Designing a nanobody against the helical face of an ArsR-family regulator

The most distinctive residue of this site is a tryptophan on a target helix, its broad, flat side chain open to a binder. Around it lie a second tryptophan, two tyrosines, several leucines and a scatter of arginines, so the surface offers both greasy area and positive charge. The target is a transcriptional regulator of the ArsR family from Hyphomicrobiales; such proteins typically bind DNA and switch genes off. The binder is a nanobody, a single antibody domain that makes contact mainly through three loops, CDR1, CDR2 and CDR3.

Target sequence: MADPTRRTIFEKLAAGSMNASALREGMEISQPAMSQHLGVLRVAGLVREERRGRFVNYEVDPEGLALIAQWLAKYRAYWPARMEALKLLLKDMDQ
Starting nanobody sequence: QVQLQESGGGLVQAGGSLRLSCAASGNIRAILAMGWYRQAPGKEREFVASIDILDIIDYADSVKGRFTISRDNAKNTVYLQMNSLKPEDTAVYYCAVIVVERGRGNEPHLYWGQGTQVTVSS

Computed backbone of the complex, before any changes:
Amino acid sequence: MADPTRRTIFEKLAAGSMNASALREGMEISQPAMSQHLGVLRVAGLVREERRGRFVNYEVDPEGLALIAQWLAKYRAYWPARMEALKLLLKDMDQ
Amino acid sequence: QVQLQESGGGLVQAGGSLRLSCAASGNIRAILAMGWYRQAPGKEREFVASIDILDIIDYADSVKGRFTISRDNAKNTVYLQMNSLKPEDTAVYYCAVIVVERGRGNEPHLYWGQGTQVTVSS
Repeated sequence: MADPTRRTIFEKLAAGSMNASALREGMEISQPAMSQHLGVLRVAGLVREERRGRFVNYEVDPEGLALIAQWLAKYRAYWPARMEALKLLLKDMDQ
Repeated sequence: QVQLQESGGGLVQAGGSLRLSCAASGNIRAILAMGWYRQAPGKEREFVASIDILDIIDYADSVKGRFTISRDNAKNTVYLQMNSLKPEDTAVYYCAVIVVERGRGNEPHLYWGQGTQVTVSS
């Protein structure tokens, strides 16, 4: 699959809040595909919307990050060490 | 209250291909990760491949280059495309899914499929 990963979207938001159009800059991804990825992340509680007037920005949701950390702590015996990059990203954001 | 439906297993000649599917349904708010494990007779269950909600993909060394994991978010379905199959790939393959359920707070829970037999004849 040649589509950008949700990891790239999440990493961009970890660097700063932005709207969907700004997220798509530098990514070869359609507007519907971006909306779908943001929807998945939002429903999981990893990102949240921030409304500023008529504009909608996205940002990482700190409470959603706690959910991922709980998953990694509880089920790490079943998941490979290669998920360490996600774990380190979550640890840095919890600080 | 989450059900996993696995399919796609069977008997195949060495060098052949199979595609496994696992569809998750039920009381699902979010799927944090999906993966495949396998267990040969007399051996412990071993990791094969996984994909998580951030699109981080991992494979066991023994299947790299031959197996490909993918998913369809609209159908809550994970796939395992298995190419260049070898007799040592013979095992029961299990789907594993980590889910956050509606109305049960934010606690993740691990669900396992019933398993599907893959047999690779030489």

Numbers run sequentially along each chain and follow no antibody numbering scheme. Every structure and every outcome described here was computed, not measured, and whether any of these designs really binds is unknown.

The central tryptophan is the target's W71. In the starting model, the binder's L32 and A33 (CDR1), D52 (CDR2) and I98 and P108 (CDR3) all packed against it. CDR2 also reached the target's R6, R7 and F10, while E107 in CDR3 formed a salt bridge with K74. This starting nanobody was the first reference. Each mutant below was compared with the reference of its moment, and replaced it only if it ranked better.

The first mutant, P108S+H109R, changed two neighbors in CDR3 and was computed to be neutral for binding, so the reference stayed. P108 had packed on the target's L67, Q70 and W71. S108 lost that packing, probably because serine is small and polar, but its backbone kept a hydrogen bond to K74. Position 109 only grazed Y75 before and after. The model also lost the D55 bond to R6 and the E107 salt bridge, and the contacts do not explain why the ranking held.

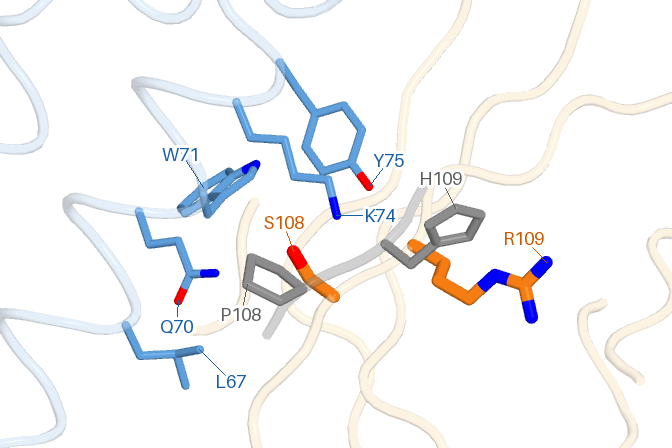
P108S and H109R in CDR3, old side chains gray and new ones orange, with the target's L67, Q70, W71, K74 and Y75 in blue. Each close-up shows one of several predicted models, with close polar atoms joined by dashes; only those that persist from model to model count as bonds in the text.

S50V+E107Q, in CDR2 and CDR3, was predicted to impair binding, and the reference stayed. S50 had packed on the target's W79, and E107 had paired with K74. The mutant could not be placed with confidence, so its new contacts cannot be read. One possible reason is that valine is bulkier than the serine it replaced beside W79. The two replacements came together, so neither can be blamed alone.

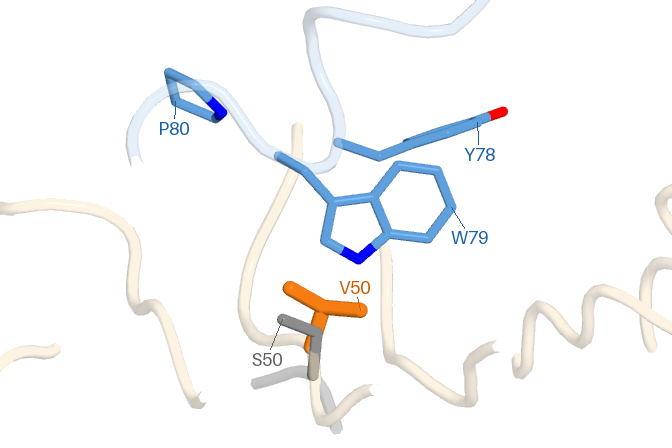
S50V in CDR2, with the target's Y78, W79 and P80.

I53E+D55R, both in CDR2, ranked far worse, and neither replacement was kept. I53 had packed on the target's V40 and L46 while its backbone bonded to R6; the D55 side chain had bonded to the backbone of R6. No reliable placement emerged for the mutant. Both changes probably clashed with their surroundings in charge: glutamate put a charge among nonpolar side chains, and arginine put a positive one beside another arginine.

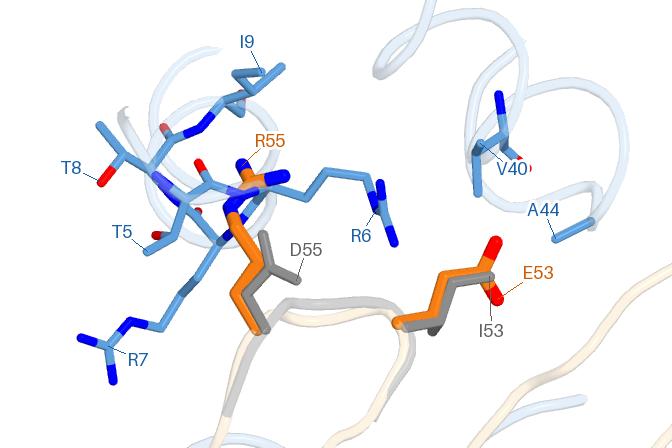
I53E and D55R laid onto the earlier design's pose, with the target's T5, R6, R7, T8, I9, V40 and A44.

L54F+D55E, again in CDR2, was predicted to improve binding by a large margin, and both replacements were carried forward. L54 had touched only the target's R7 and F10. F54 kept those and added L41, L46, I68, L86 and L89, most likely because the larger aromatic ring could fill more of a nonpolar pocket. E55 kept the side-chain bond to the backbone of R6 and also packed on R6. Elsewhere, R29 gained a bond to A44 and N106 one to E63, while N73 lost its bond to R6. The gain belongs to the pair, since nothing here separates them.

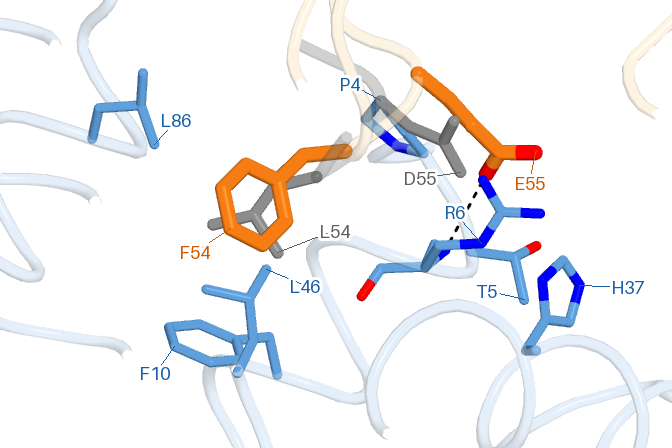
L54F and D55E in CDR2, with the target's P4, T5, R6, F10, H37, L46 and L86.

E55L+I56R, next to each other in CDR2, was predicted to destabilize the complex severely, and the reference stayed. E55 had held R6, and I56 had packed on the target's R7 and A85. The mutant's interface was not confidently modeled. A likely reason is charge: the pair removed a negative side chain and added a positive one where the target already presents two arginines.

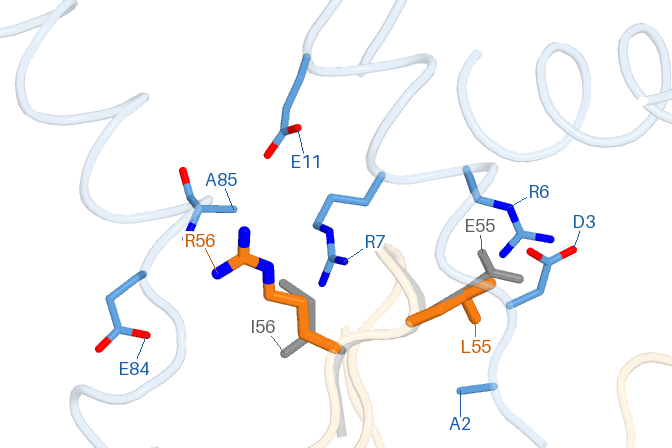
E55L and I56R in CDR2, with the target's A2, D3, R6, R7, E11, E84 and A85.

F54M+E55D, which put the starting aspartate back at position 55, was computed to be strongly unfavorable and was dropped. F54 had filled the pocket between F10, L41, L46, I68, L86 and L89, and E55 had bonded to and packed on R6. With no trustworthy placement, the lost contacts cannot be listed. Methionine is nonpolar but has no ring, which may be why it did not stand in for phenylalanine, though the change at 55 could have contributed.

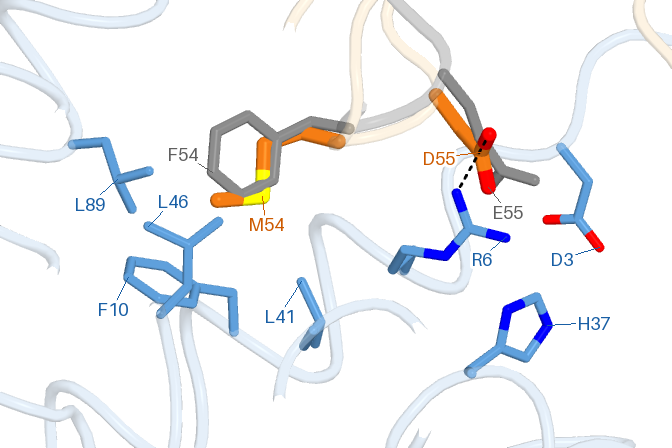
F54M and E55D in CDR2, with the target's D3, R6, F10, H37, L41, L46 and L89.

E107T+L110V, in CDR3, was predicted to bind far worse, and the reference stayed. E107 had formed its salt bridge with K74. L110 had packed on the target's Y75 and Y78, with its backbone bonded to Y75. The modeled complex was too uncertain to show what replaced these contacts. Valine branches right beside the backbone and leucine does not, so the nonpolar surface offered to the two tyrosines may have been poorly shaped.

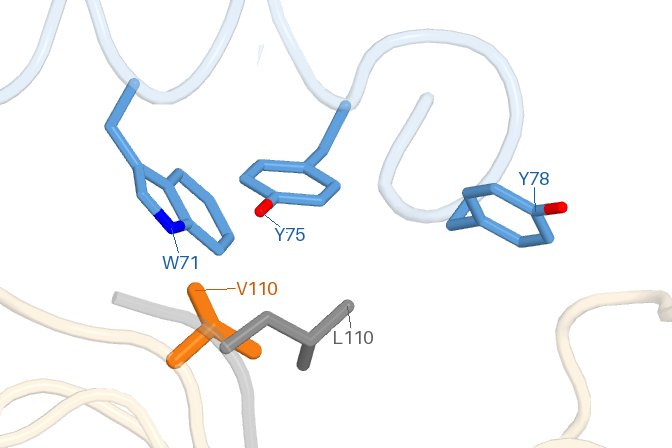
L110V in CDR3, with the target's W71, Y75 and Y78.

D52L+H109Y, in CDR2 and CDR3, ranked far below the reference and was not kept. D52 had packed on W71, while H109 had only brushed Y75. Leucine might look like a natural partner for a tryptophan, yet the mutant gave no dependable placement. The loss of a negative charge on a surface rich in arginine is a possible reason, but the contacts themselves do not settle it.

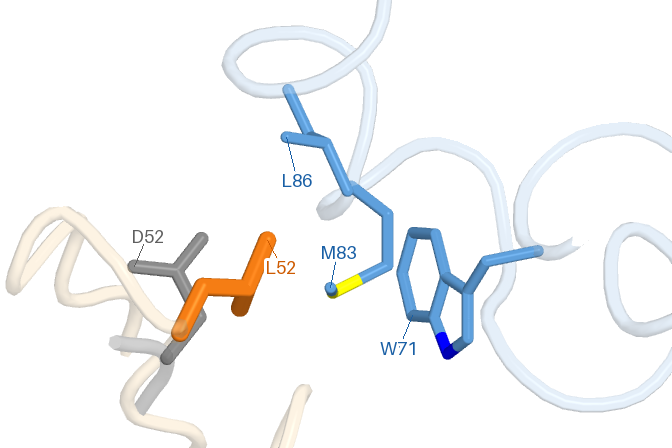
D52L in CDR2, with the target's W71, M83 and L86.

I53H+L110I, in CDR2 and CDR3, was predicted to impair binding badly, and the reference stayed. I53 had packed on the target's V40 and L46, and L110 on Y75 and Y78; both also bonded through their backbones, to R6 and Y75. The mutant's contacts could not be resolved. Histidine is more polar than isoleucine and so probably suited V40 and L46 less well, although the change at L110 may also have counted.

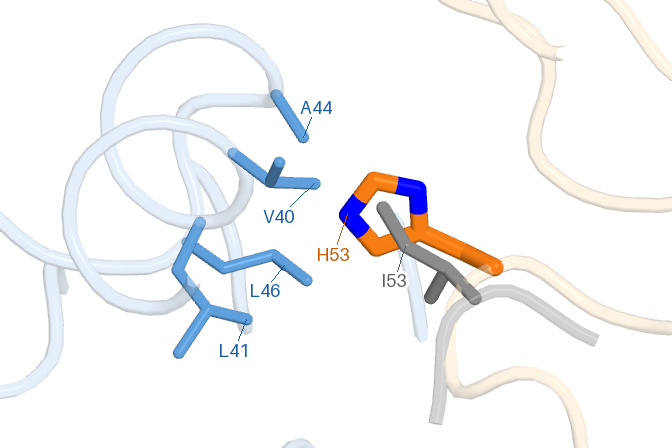
I53H in CDR2, with the target's V40, L41, A44 and L46.

L32Y+F54Y, which added a hydroxyl-bearing ring in CDR1 and another in CDR2, was computed to be highly unfavorable and was set aside. L32 had packed on L67 and W71, and F54 had sat in its pocket of leucines. No firm placement was obtained. Tyrosine is close to phenylalanine in shape, so the likeliest difficulty at 54 was a polar hydroxyl in nonpolar surroundings, but L32Y may share the cost.

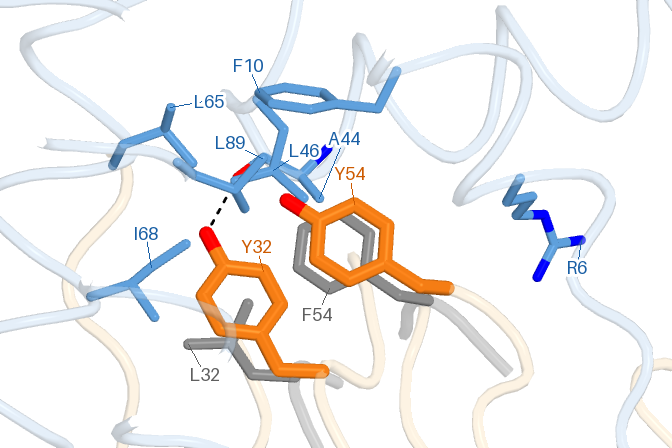
F54Y in CDR2 and L32Y in CDR1, with the target's R6, F10, A44, L46, L65, I68 and L89.

D52W+H109L, in CDR2 and CDR3, was predicted to destabilize the complex by a wide margin, and the reference stayed. D52 had packed on W71 and H109 had barely met Y75. The mutant settled into no convincing arrangement. Tryptophan is large as well as uncharged, and either property may have been at odds with the place the small, acidic aspartate had occupied.

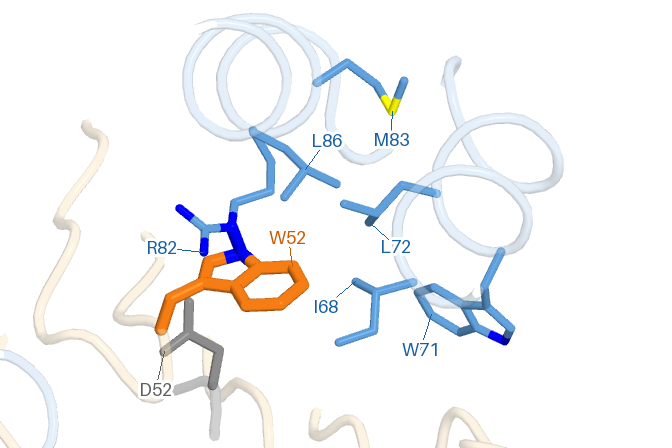
D52W in CDR2, with the target's I68, W71, L72, R82, M83 and L86.

I98V+N106G, both in CDR3, ranked worse, and the reference stayed. This time the contacts could be read. V98 still packed on the target's W71 and W79 but lost Y75. G106 lost the bonds N106 had made to E63 and Q70, and scarcely met L67. Both replacements cut away side-chain atoms, which probably cost contact. L32 also lost its packing on W71, Y37 on W79 and P108 on Y75.

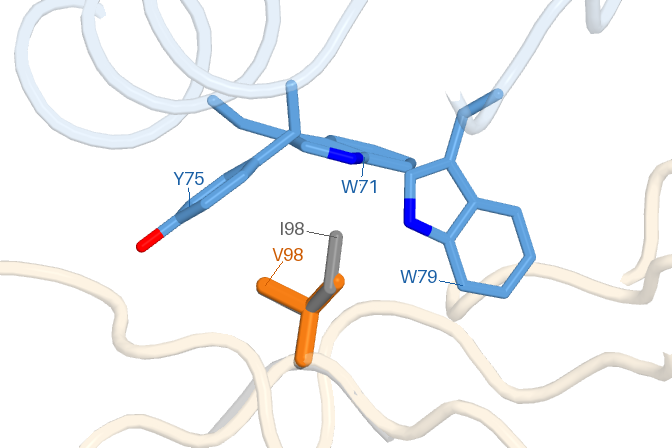
I98V in CDR3, with the target's W71, Y75 and W79.

A33E+I56Q, in CDR1 and CDR2, was predicted to bind better, and both replacements joined the reference. A33 had packed on W71 and W79; E33 kept W71 and added a hydrogen bond to it, though its packing on W79 was gone. I56 had packed on R7 and A85; Q56 instead bonded to R7 and packed on P4 and R82. I53 gained packing on W71. Longer polar side chains could probably both touch and bond here, but the credit is shared.

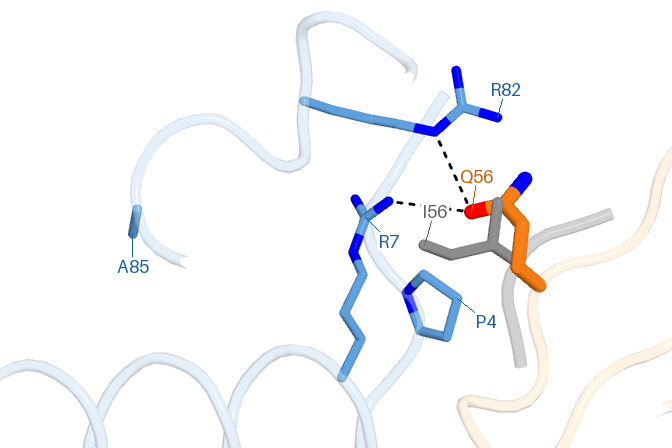
I56Q in CDR2, with the target's P4, R7, R82 and A85.

I53V+E107Y, in CDR2 and CDR3, was computed to be unfavorable, and the reference stayed. V53 kept its backbone bond to R6 and its packing on L46 and W71, but lost V40, probably because valine is smaller than isoleucine. In the reference, E107 no longer paired with K74 and only skimmed L67 and Q70; Y107 packed on Q70. That gain did not offset the rest, which included I98 losing W71.

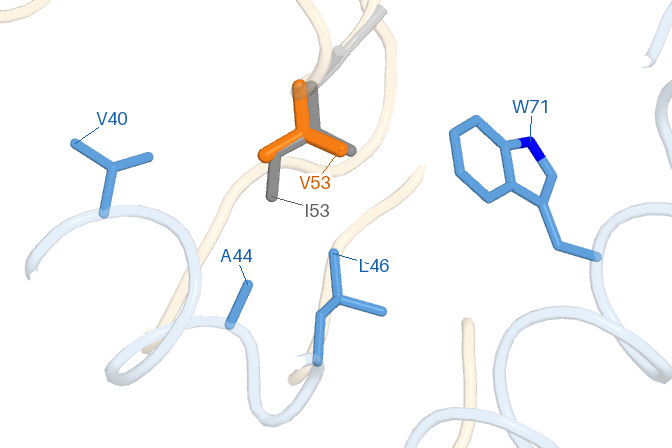
I53V in CDR2, with the target's V40, A44, L46 and W71.

I51E+E107Q, in CDR2 and CDR3, was predicted to stabilize the complex, and both replacements were carried forward. I51 had made no steady contact with the target; E51 came just within reach of R82, where its negative charge may help. Q107 only grazed L67, Q70 and K74. The clearer gains lay elsewhere: E33 now bonded to W79, and S50 to W79 and R82. The small direct contacts do not fully explain the result.

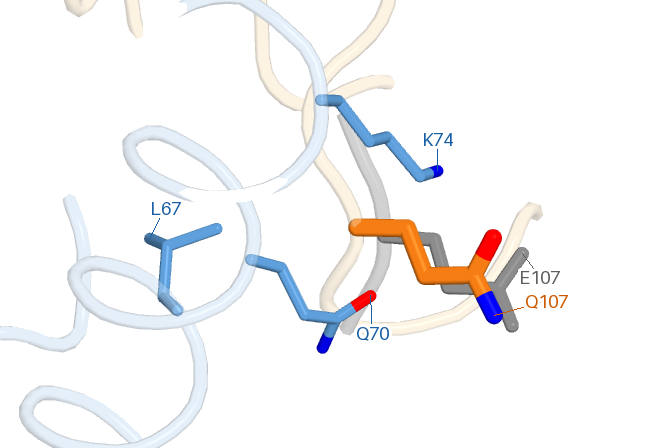
E107Q in CDR3, with the target's L67, Q70 and K74.

E33D+D52L, in CDR1 and CDR2, was predicted to bind much worse, and the reference stayed. E33 had bonded to W71 and W79 and formed a salt bridge with R82; D52 had packed on W71 and also paired with R82. The mutant yielded no placement worth reading. Aspartate is shorter than glutamate and leucine has no charge, so both pairings with R82 were probably weakened.

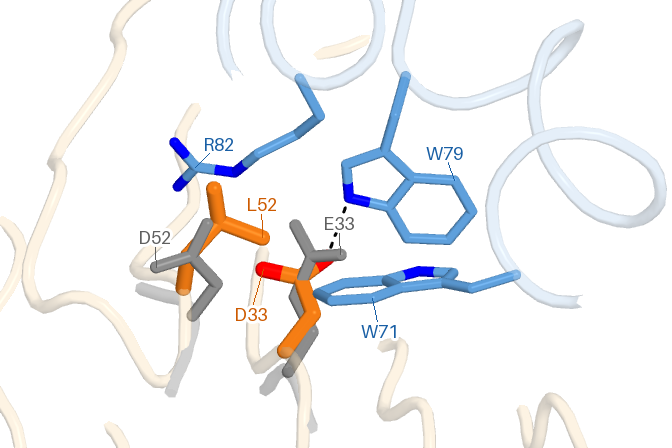
E33D in CDR1 and D52L in CDR2, with the target's W71, W79 and R82.

S50R+F54L, both in CDR2, ranked worse, and the reference stayed. L54 still packed on R7 and F10 but lost L41, L46, W71, L86 and L89, as expected of a smaller side chain without a ring. R50 bonded to the backbone of Y78, but the bonds S50 had made to W79 and R82 were gone, as was the E33 salt bridge with R82. The two effects cannot be separated.

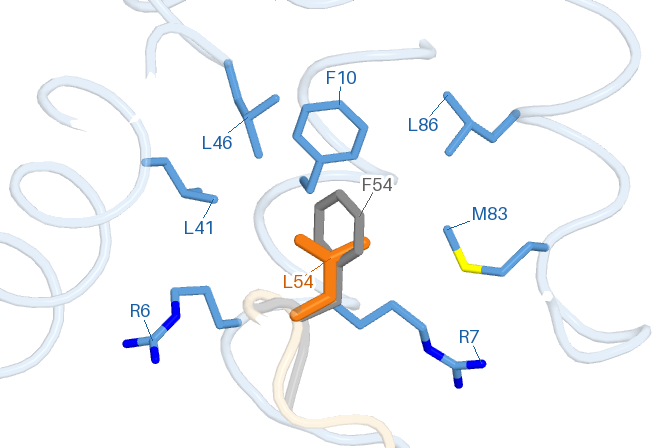
F54L in CDR2, with the target's R6, R7, F10, L41, L46, M83 and L86.

E55Y+D58E, in CDR2, was computed to be very unfavorable, and neither replacement was kept. E55 had packed on P4 and R6 and formed a salt bridge with R6. Y55 still bonded to R6 and packed on D3, R6 and H37, but tyrosine carries no negative charge to balance the arginine, a probable reason for the drop. E58 packed on Y78 without the salt bridge D58 had made with R82. E33 lost its pairing with R82 as well.

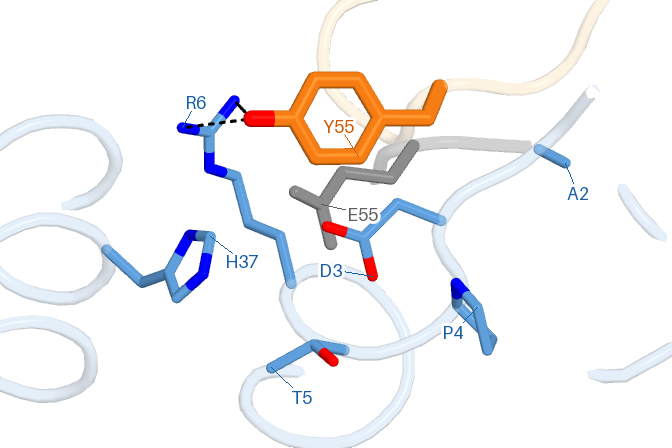
E55Y in CDR2, with the target's D3, A2, P4, T5, R6 and H37.

The best design was therefore the reference that survived to the end, the starting nanobody with A33E, I51E, L54F, D55E, I56Q and E107Q. It ranked far better than the start, with a confidently predicted interface.

Final nanobody sequence: QVQLQESGGGLVQAGGSLRLSCAASGNIRAILEMGWYRQAPGKEREFVASEDIFEQIDYADSVKGRFTISRDNAKNTVYLQMNSLKPEDTAVYYCAVIVVERGRGNQPHLYWGQGTQVTVSS

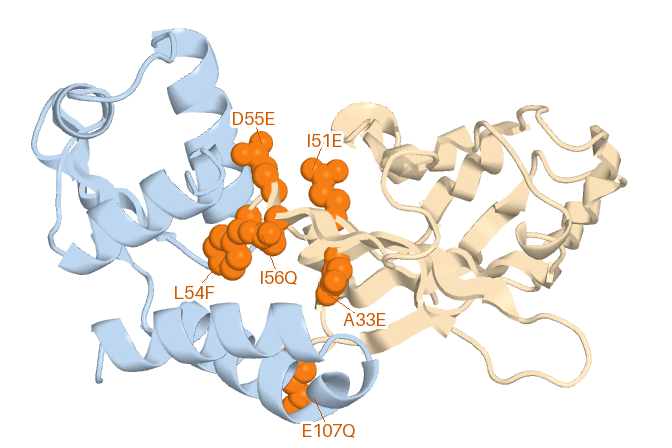
The whole final complex, target pale blue and binder pale orange, with the side chains that differ from the start as orange spheres.

What this target wants from a binder, as far as the predictions go, is a nonpolar anchor ringed by negative charge. The anchor is position 54, facing F10, L41, L46, L86 and L89. Phenylalanine was favored there, while leucine, methionine and tyrosine all appeared in mutants that ranked lower, so a large, wholly nonpolar ring looks best. Position 53 favored isoleucine against V40, L46 and W71; mutants with valine, histidine or glutamate there ranked lower.

The arginines call for acids. Glutamate at 55 suited R6, and mutants with arginine, leucine or tyrosine there did badly. Glutamate at 33 and aspartate at 52 and 58 were modeled in salt bridges with R82, and every mutant that altered one of these acids in the final reference ranked far worse. Serine at 50 was favored over valine and arginine. At 56, glutamine appeared in a better mutant and arginine in a far worse one, so added positive charge beside R7 is best avoided.

In CDR3, the predictions favored keeping I98 and L110 against W71, Y75, W79 and Y78, along with N106. Position 107 is less clear: glutamine appeared in one mutant that ranked worse and one that ranked better, so its partners probably mattered. P108S+H109R made no difference, which suggests some tolerance there. Since every mutant carried two replacements, all these preferences remain provisional, and testing the replacements singly would show which of them matter.